# Fitting an antibody to a bacterial SCP2 domain-containing protein

How can one binder cover greasy side chains while satisfying the charges beside them? This largely helical site on a bacterial SCP2 domain-containing protein poses that problem, mixing methionines and isoleucines with lysines and glutamates. Every structure and binding outcome here is computed, and none is measured.

Target: MAKFMSTEWIRLVGKQWDTHPEIQKDLKNFNATWEYYIEDRPDIPHVMLFCKAGKVIYAGPSDGRRRDFIMWTSMDNWKKILSGEMSGKAALMTRKLKFKGSMMTAMKYMTPFNIHLSILGEIPVDFDI

Starting antibody Fv: VH: QVQLQQSGPRLVRPSQTLSLTCAISGDSINTIAVGWSWIRQSPSRGLEWLGRTFPGLGGLNEYAVSVKSRITVNPDTSRNQFTLQLNSVTPEDTALYYCARQIHEDSRDYLDYWGQGTLVTVSS VL: QSALTQPASVSGSPGQSITISCTGTSSMVRRLKVLTWYQQHPDKAPKVLLYYASKRPSGVSSRFSGSKSGNTASLTISGLQAEDQADYHCSSRGYLDEVVFGGGTKLTVL

Predicted structure:
Amino acid sequence: MAKFMSTEWIRLVGKQWDTHPEIQKDLKNFNATWEYYIEDRPDIPHVMLFCKAGKVIYAGPSDGRRRDFIMWTSMDNWKKILSGEMSGKAALMTRKLKFKGSMMTAMKYMTPFNIHLSILGEIPVDFDI
Amino acid sequence: QVQLQQSGPRLVRPSQTLSLTCAISGDSINTIAVGWSWIRQSPSRGLEWLGRTFPGLGGLNEYAVSVKSRITVNPDTSRNQFTLQLNSVTPEDTALYYCARQIHEDSRDYLDYWGQGTLVTVSS
Amino acid sequence: QSALTQPASVSGSPGQSITISCTGTSSMVRRLKVLTWYQQHPDKAPKVLLYYASKRPSGVSSRFSGSKSGNTASLTISGLQAEDQADYHCSSRGYLDEVVFGGGTKLTVL
């Protein structure tokens, strides 16, 4: 099991993104960096992904580069999203999953991001961190 | 009180487009975190969700894989209504069609108000 | 070939308790927490009985209760009444955020 928000975990997330056919369906123009963190655990480092032409070319700790999107919420809400109890789309719409970035771009790619959030919990994860 | 009123033809010929309208009263189609769905029901397949629109966030549309190549769900915010278009129908599309409001938040993810239903027959 | 499987029919006598099962595939097991039960009388649209596996909306009798264990959610109707004769559908959110229905269960009160 990978620890939640670890380098190992975010690398598995990147692999999931790259290999999922429904995520990859229409991403030829998707070039972005995005970051995740746990709002109520500032002691846990932030992790990020960098995509170019829809494929992840960096997955690891946030490294100071510009972030196009940042998503964060409490540990409890992350657990609900990963378990499938809370829809990622619904959480964004109700601000339970907080978001910073271009709303126009987020709406354009909402379907692949919603699938992404819906399947994160399929990665074996250790929340004891 | 939220009420959904359906309208549209009950007989459609094969290869044509099935079109239904659902008019909303007692709520705004633009309510955030609320979706507007089409569902159908037949003896052979039971209840089958077809698709929905979330017009409150710029018209996000989602469709069932089984029909996604043939379906369009369109909001009409000026008339507070939404439509179903299902192209290239066959007799297998014969069903009782419902529109419904979908709560899509936290622990509540269900269809709480339904239209009266429209039985659509696809036959030549 | 639904990801949620229900028995086609169940029956019981007035005053008894009955249970209707809804079994998820491996892809649906994690989503049984957000499962909804609908009751549908003949010629009527479905109506929410339970959501979040076990919560009752306002106006739903406490005779209806829900539970889940492993890959199965259960609707239990206690003190069975003639008016409970209906179709019962389970439903949850699939991994593509789609709505998934079980095949439905016809309850006959004898």

Numbering is sequential along each chain. Binder residues carry VH or VL, and all others belong to the target.

## Candidate 1

Does VH p.Gly58Leu/p.Glu105Asp with VL p.Tyr95Arg improve predicted binding?

Result: Yes, and this becomes the current lead. VH Leu58 rests against Met107, which glycine only grazes. VL Arg95 keeps the Ile119 contact and adds a salt bridge to Glu122, while VH Asp105 stays marginal. Either the packing or the charge pair could explain the gain.

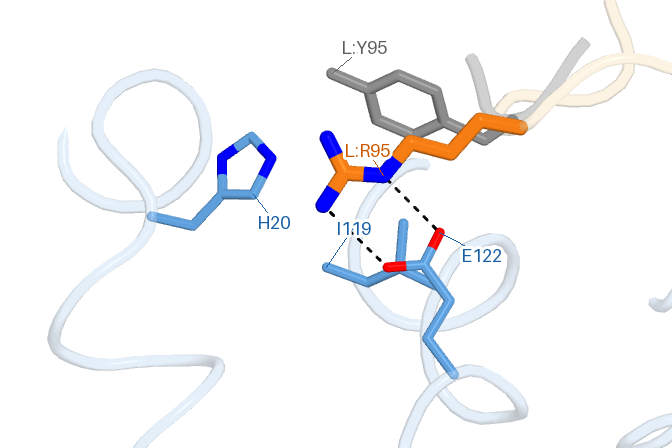
VL p.Tyr95Arg, old side chain gray and new orange, with target Ile119 and Glu122 in blue. Throughout, dashed lines are the polar contacts of just the one model drawn; only those that persist from model to model count as bonds in the text.

## Candidate 2

Does VL p.Val34Tyr/p.Tyr52Asn/p.Arg95Gln compromise recognition?

Result: Yes, predicted recognition suffers severely. In the current lead, VL Val34 and VL Tyr52 meet Glu85, and VL Arg95 pairs with Glu122. No reliable pose emerges, so the new contacts are unknown.

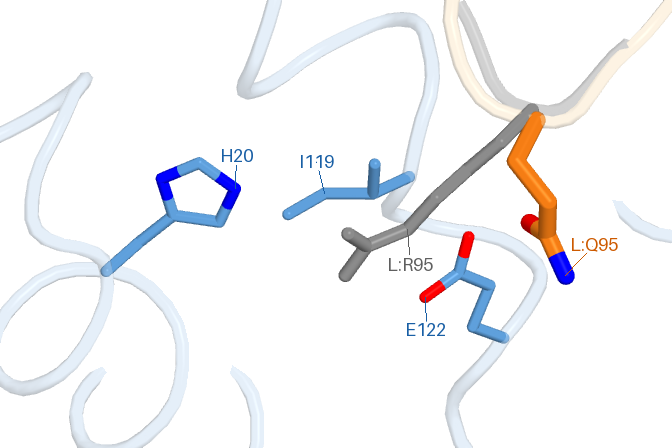
VL p.Arg95Gln, overlaid on the earlier pose near Ile119 and Glu122.

## Candidate 3

Which direction does binding move with VH p.Leu57Phe/p.Asp105Glu?

Result: Upward in the prediction, and both swaps carry forward. VH Phe57 keeps leucine's contact with Met93, though not Lys89, and VH Glu105 only brushes Ala90. An aromatic ring may suit methionine's sulfur, but VH His104 also gains a hydrogen bond to Lys89.

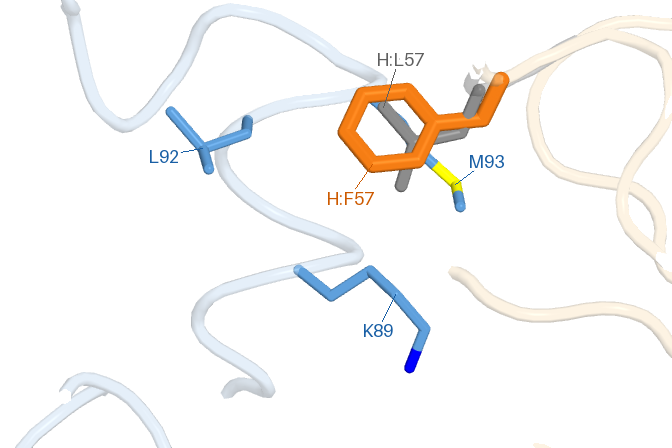
VH p.Leu57Phe beside Lys89, Leu92 and Met93.

## Candidate 4

Weaker or stronger: the binder with VL p.Tyr52Val/p.Asp97Tyr?

Result: Weaker, as modelled. VL Val52 loses tyrosine's hydrogen bond and packing with Glu85. VL Tyr97 gives up aspartate's Ser87 hydrogen bond and Lys89 salt bridge. Either loss could matter.

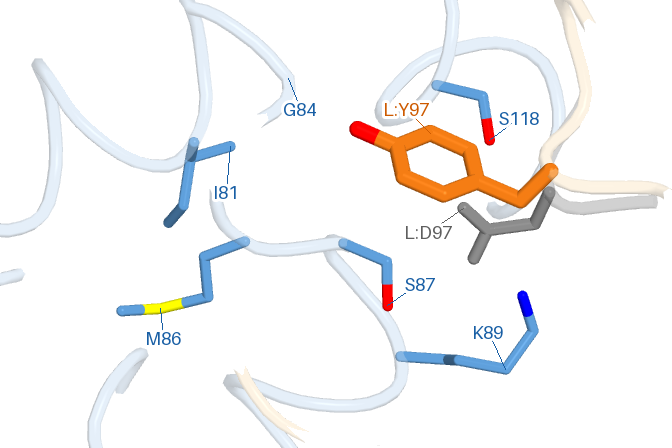
VL p.Asp97Tyr near Ser87 and Lys89.

## Candidate 5

After VH p.Glu105Asp/p.Asp106Glu, does binding go down?

Result: No, predicted binding stays level, and the current lead stands. The longer VH Glu106 reaches Met86 and hydrogen-bonds to Thr94, but touches Lys96 without the former salt bridge, perhaps an even trade.

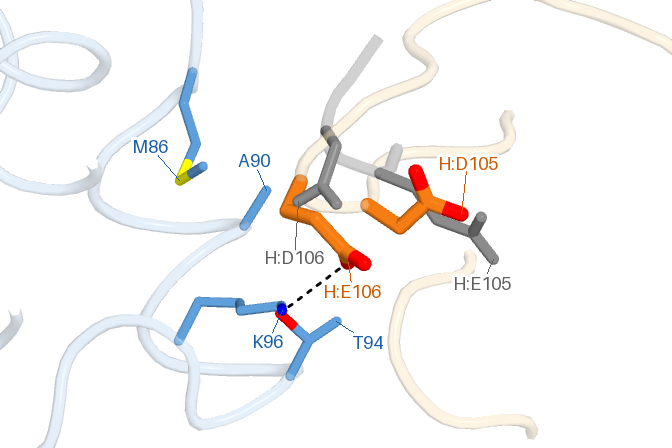
VH p.Glu105Asp/p.Asp106Glu with Met86, Ala90, Thr94 and Lys96.

## Candidate 6

Is VL p.Arg95Asn/p.Leu96His an improvement?

Result: No, computed binding is about the same, and neither swap is kept. VL Asn95 loses the Glu122 salt bridge but bonds to Ser118 through backbone. VL His96 stays against Ile115 and adds a hydrogen bond to Glu22. The new bonds may offset the loss.

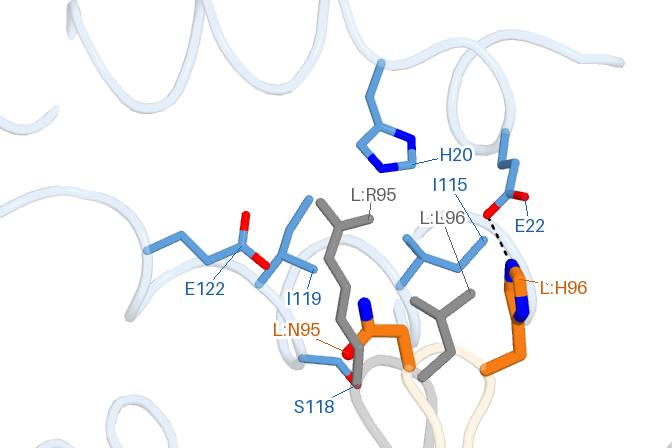
VL p.Arg95Asn/p.Leu96His among Glu22, Ile115, Ser118 and Glu122.

## Candidate 7

Does VH p.Leu58Val/p.Leu60Thr/p.Glu105Met compromise recognition?

Result: Yes, modelled recognition declines. The shorter VH Val58 and VH Thr60 hardly reach Met107, Lys89 and Met110, which the leucines cover, and VH Met105 finds no lasting partner. Lost packing is a plausible cause, although Lys89 also loses a hydrogen bond and a salt bridge.

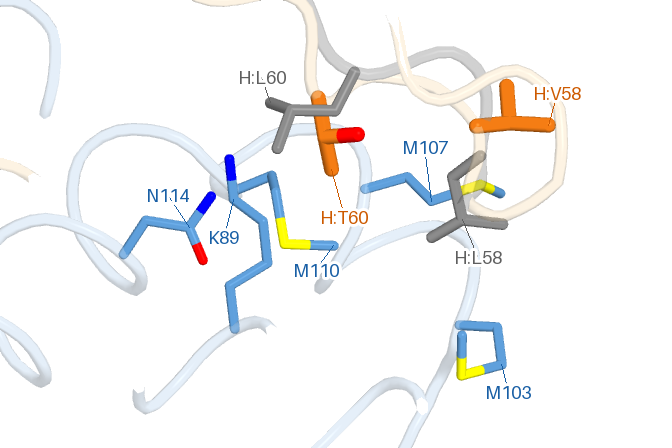
VH p.Leu58Val/p.Leu60Thr facing Lys89, Met107 and Met110.

## Candidate 8

Which way does binding move with VH p.His104Pro/p.Asp106Tyr and VL p.Asp97His?

Result: Sharply downward in the prediction. The swaps remove the acids paired with Lys89 and Lys96, plus a histidine bonded to Ser87 and Lys89. Proline may also distort the loop, but the complex is too uncertain to tell.

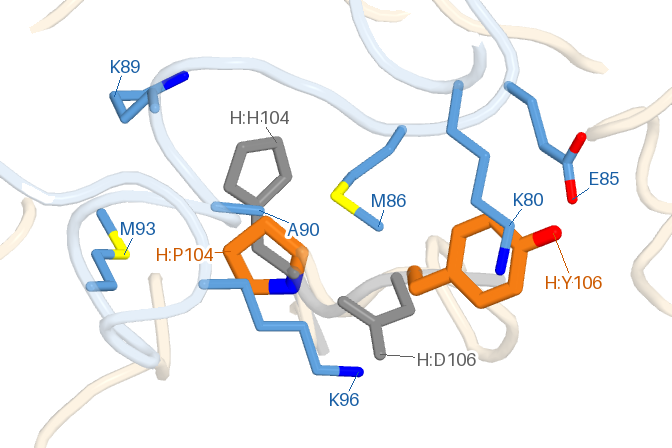
VH p.His104Pro/p.Asp106Tyr, overlaid on the earlier pose near Lys89 and Lys96.

## Candidate 9

Weaker or stronger: the binder with VH p.His104Phe and VL p.Leu96Ile?

Result: Neither, by prediction, so the current lead remains. VH Phe104 exchanges hydrogen bonds to Ser87 and Lys89 for packing against Met93, which may compensate. VL Ile96 meets Ile115 just as leucine does.

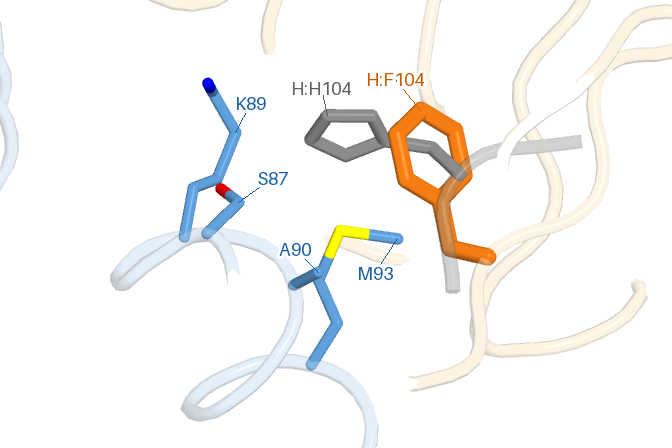
VH p.His104Phe beside Ser87, Lys89, Ala90 and Met93.

## Candidate 10

Does binding fall after VH p.Arg52His/p.His104Val and VL p.Arg93Asp/p.Leu96Asp?

Result: Yes, predicted binding falls steeply. No dependable pose is found. Aspartate cannot donate the hydrogen bonds that VL Arg93 offers the Gly84 and Glu85 backbone, and seems a poor partner for Ile115. Any benefit from removing VH Arg52's positive charge near Lys89 is hidden.

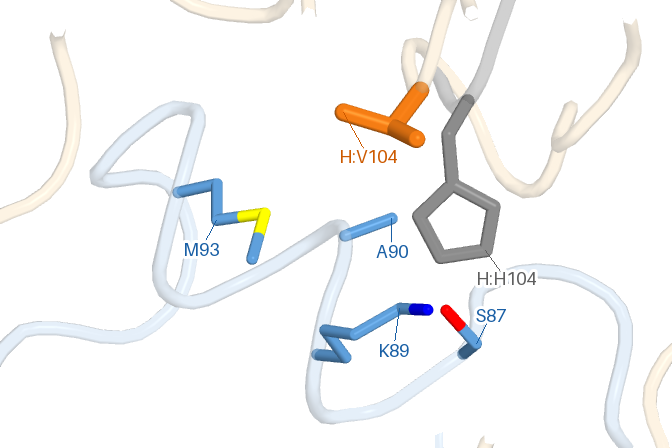
VH p.His104Val with Ser87, Lys89, Ala90 and Met93.

## Candidate 11

Does VH p.His104Phe/p.Glu105Asp/p.Asp106Glu with VL p.Leu35Val improve binding?

Result: Yes, predicted binding improves, making this the current lead. VH Phe104 replaces histidine's hydrogen bonds with packing across Ser87, Lys89, Ala90 and Met93. VH Glu106 again trades a salt bridge for Met86 and Thr94 contacts. VL Val35 has no steady target partner. The VH swaps bring no gain in candidates 5 and 9, so contacts do not fully explain this one.

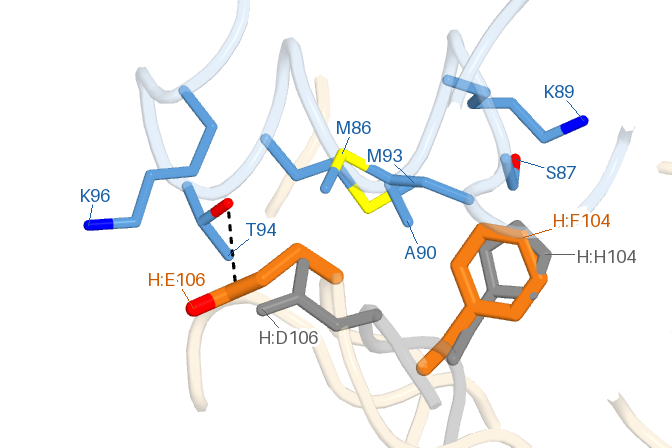
VH p.His104Phe/p.Asp106Glu among Met86, Lys89, Met93 and Thr94.

## Candidate 12

Does VH p.Leu60Tyr with VL p.Arg93Thr/p.Arg95His compromise recognition?

Result: Yes, greatly, in the model. VL Thr93 loses the backbone bonds to Gly84 and Glu85, and VL His95 lets go of Ile119 and Glu122. VH Tyr60 trades Lys89 packing for a hydrogen bond to Asn114. The shorter VL side chains probably lack arginine's reach.

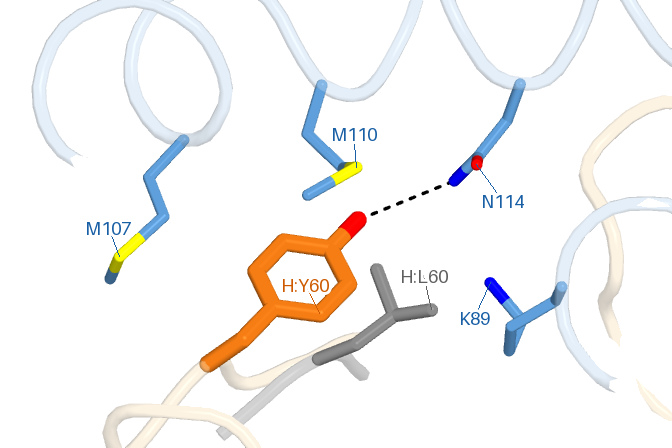
VH p.Leu60Tyr near Lys89, Met110 and Asn114.

## Candidate 13

Where does binding go with VH p.Phe57Val/p.Leu60Arg and VL p.Lys33His/p.Arg93Leu?

Result: Far downward, as computed. Without a trustworthy pose, the reasons are guesses. VH Arg60 could repel Lys89, VH Val57 offers Met93 less surface, and the VL swaps remove partners for both the charge and the backbone of Glu85.

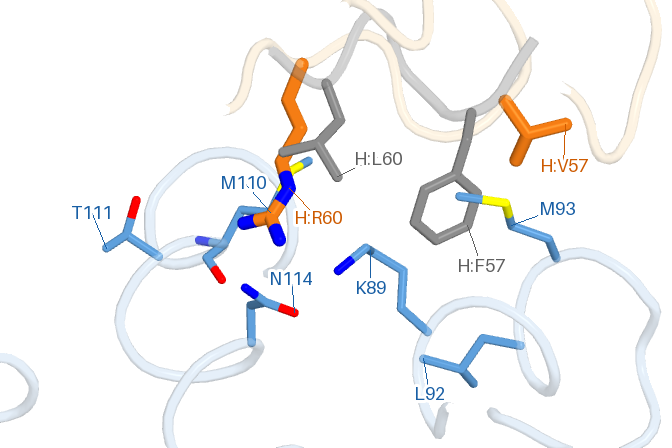
VH p.Phe57Val/p.Leu60Arg, overlaid on the earlier pose near Lys89, Met93 and Met110.

## Candidate 14

Weaker or stronger: the binder with VH p.Leu58Ser/p.Leu60Trp/p.Glu106Ile?

Result: Weaker, by prediction. VH Ser58 surrenders packing against Met107 and Met110. VH Ile106 still touches Met86 and Lys96 but cannot hydrogen-bond to Thr94. VH Trp60 adds contact with Asn114, apparently without making up the difference.

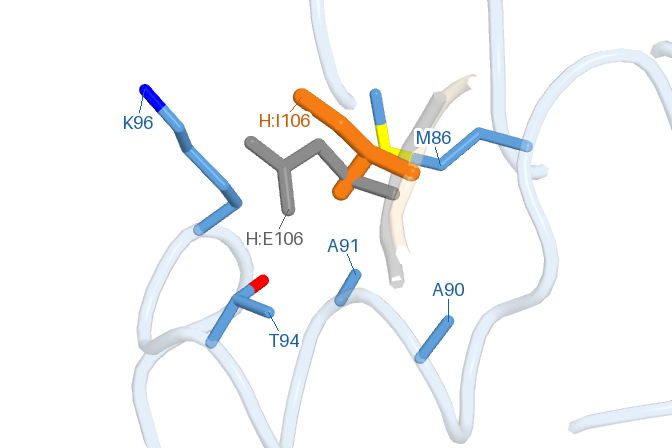
VH p.Glu106Ile beside Met86, Thr94 and Lys96.

## Candidate 15

After VH p.Phe54Tyr/p.Glu106Asp and VL p.Arg30Gly, does binding drop?

Result: Yes, predicted binding drops a long way. VL Gly30 loses arginine's hydrogen bonds to the Leu82 and Ser83 backbone. VH Asp106 regains the Lys96 salt bridge but leaves Met86 and Thr94. VH Tyr54 keeps Met93 and adds Lys89, so the other swaps look likelier causes, though none is isolated.

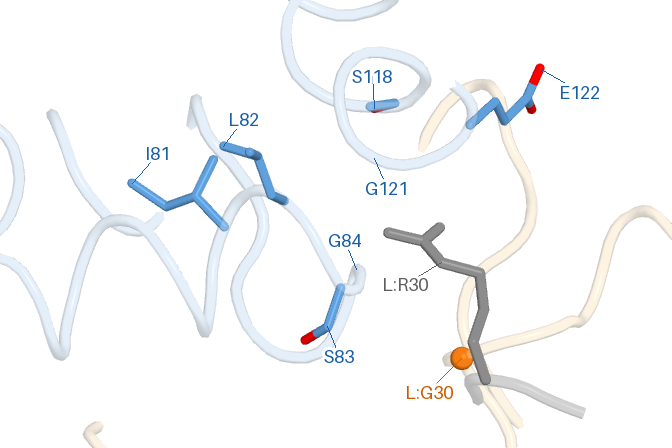
VL p.Arg30Gly near Leu82 and Ser83.

## Candidate 16

Is VH p.Ala33Tyr/p.Glu106Gln with VL p.Leu96Ile an improvement?

Result: No, it is a predicted regression. VH Tyr33 gains packing against Met93 and Thr94, but VH Gln106 loses the Thr94 hydrogen bond, which may cost more. VL Ile96 only skims Ile115 here, although candidate 9 tolerates that swap.

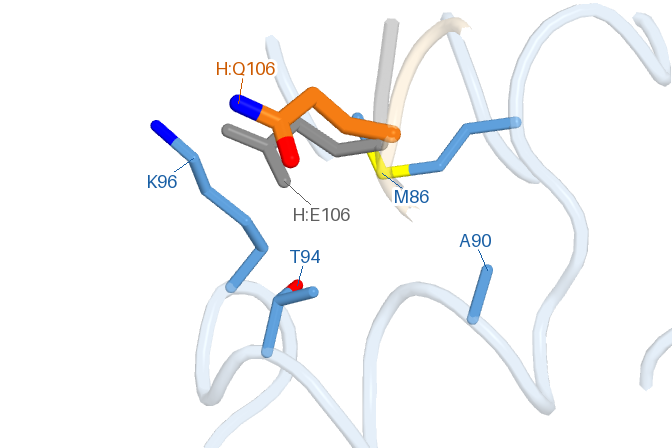
VH p.Glu106Gln with Met86, Thr94 and Lys96.

## Candidate 17

Does VH p.Leu60Tyr with VL p.Tyr52Ser compromise recognition?

Result: Yes, computed recognition worsens. VH Tyr60 keeps leucine's partners and adds Met107, while VL Ser52 loses both packing and hydrogen bonding with Glu85. As in candidate 4, a small side chain probably cannot reach that glutamate.

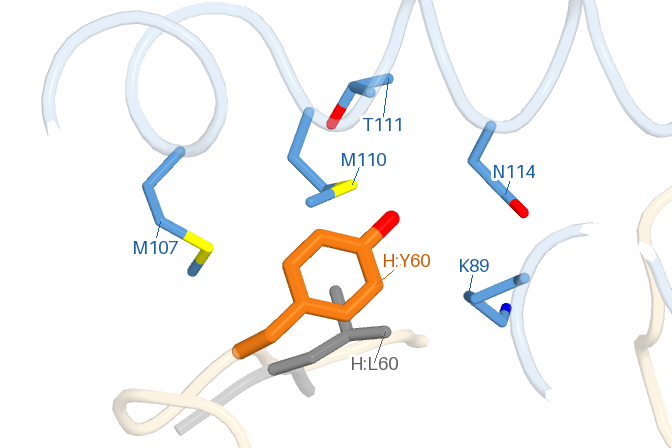
VH p.Leu60Tyr facing Lys89, Met107 and Met110.

## What this target wants

Candidate 11 is the best design overall, with predicted binding far better than the start. It carries VH p.Leu57Phe/p.Gly58Leu/p.His104Phe/p.Glu105Asp/p.Asp106Glu and VL p.Leu35Val/p.Tyr95Arg.

Final design: VH: QVQLQQSGPRLVRPSQTLSLTCAISGDSINTIAVGWSWIRQSPSRGLEWLGRTFPGFLGLNEYAVSVKSRITVNPDTSRNQFTLQLNSVTPEDTALYYCARQIFDESRDYLDYWGQGTLVTVSS VL: QSALTQPASVSGSPGQSITISCTGTSSMVRRLKVVTWYQQHPDKAPKVLLYYASKRPSGVSSRFSGSKSGNTASLTISGLQAEDQADYHCSSRGRLDEVVFGGGTKLTVL

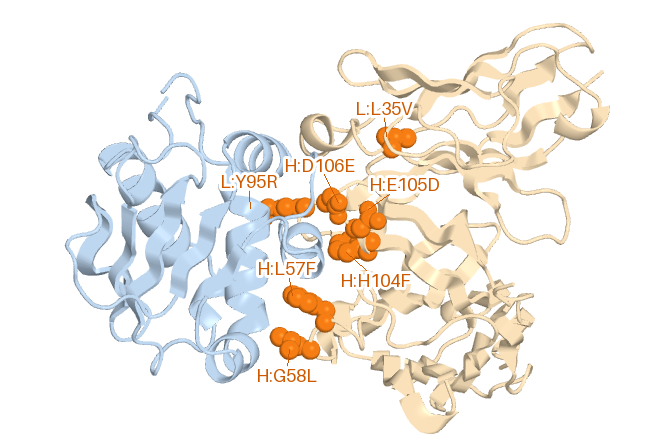
The final complex, target pale blue and binder pale orange, with side chains changed from the start as orange spheres.

Because swaps always come in groups, preferences at single positions are inferences. The predictions favor substantial nonpolar side chains over the methionines: phenylalanines at VH 54, 57 and 104 around Met93, and leucines at VH 58 and 60 over Met107 and Met110.

They also favor polar partners nearby. VH Glu62 and VL Asp97 pair with Lys89, VH Glu106 reaches Thr94, and VL Lys33 and VL Tyr52 hold Glu85. VL Arg30 and VL Arg93 bond to the backbone from Leu82 to Glu85. VL Arg95 pairs with Glu122, although asparagine serves about as well alongside VL His96.

The predictions argue against shrinking the VH leucines or VL Tyr52, removing the acids at VH 106 and VL 97, and especially replacing the backbone-binding arginines, since every candidate lacking either one fares far worse.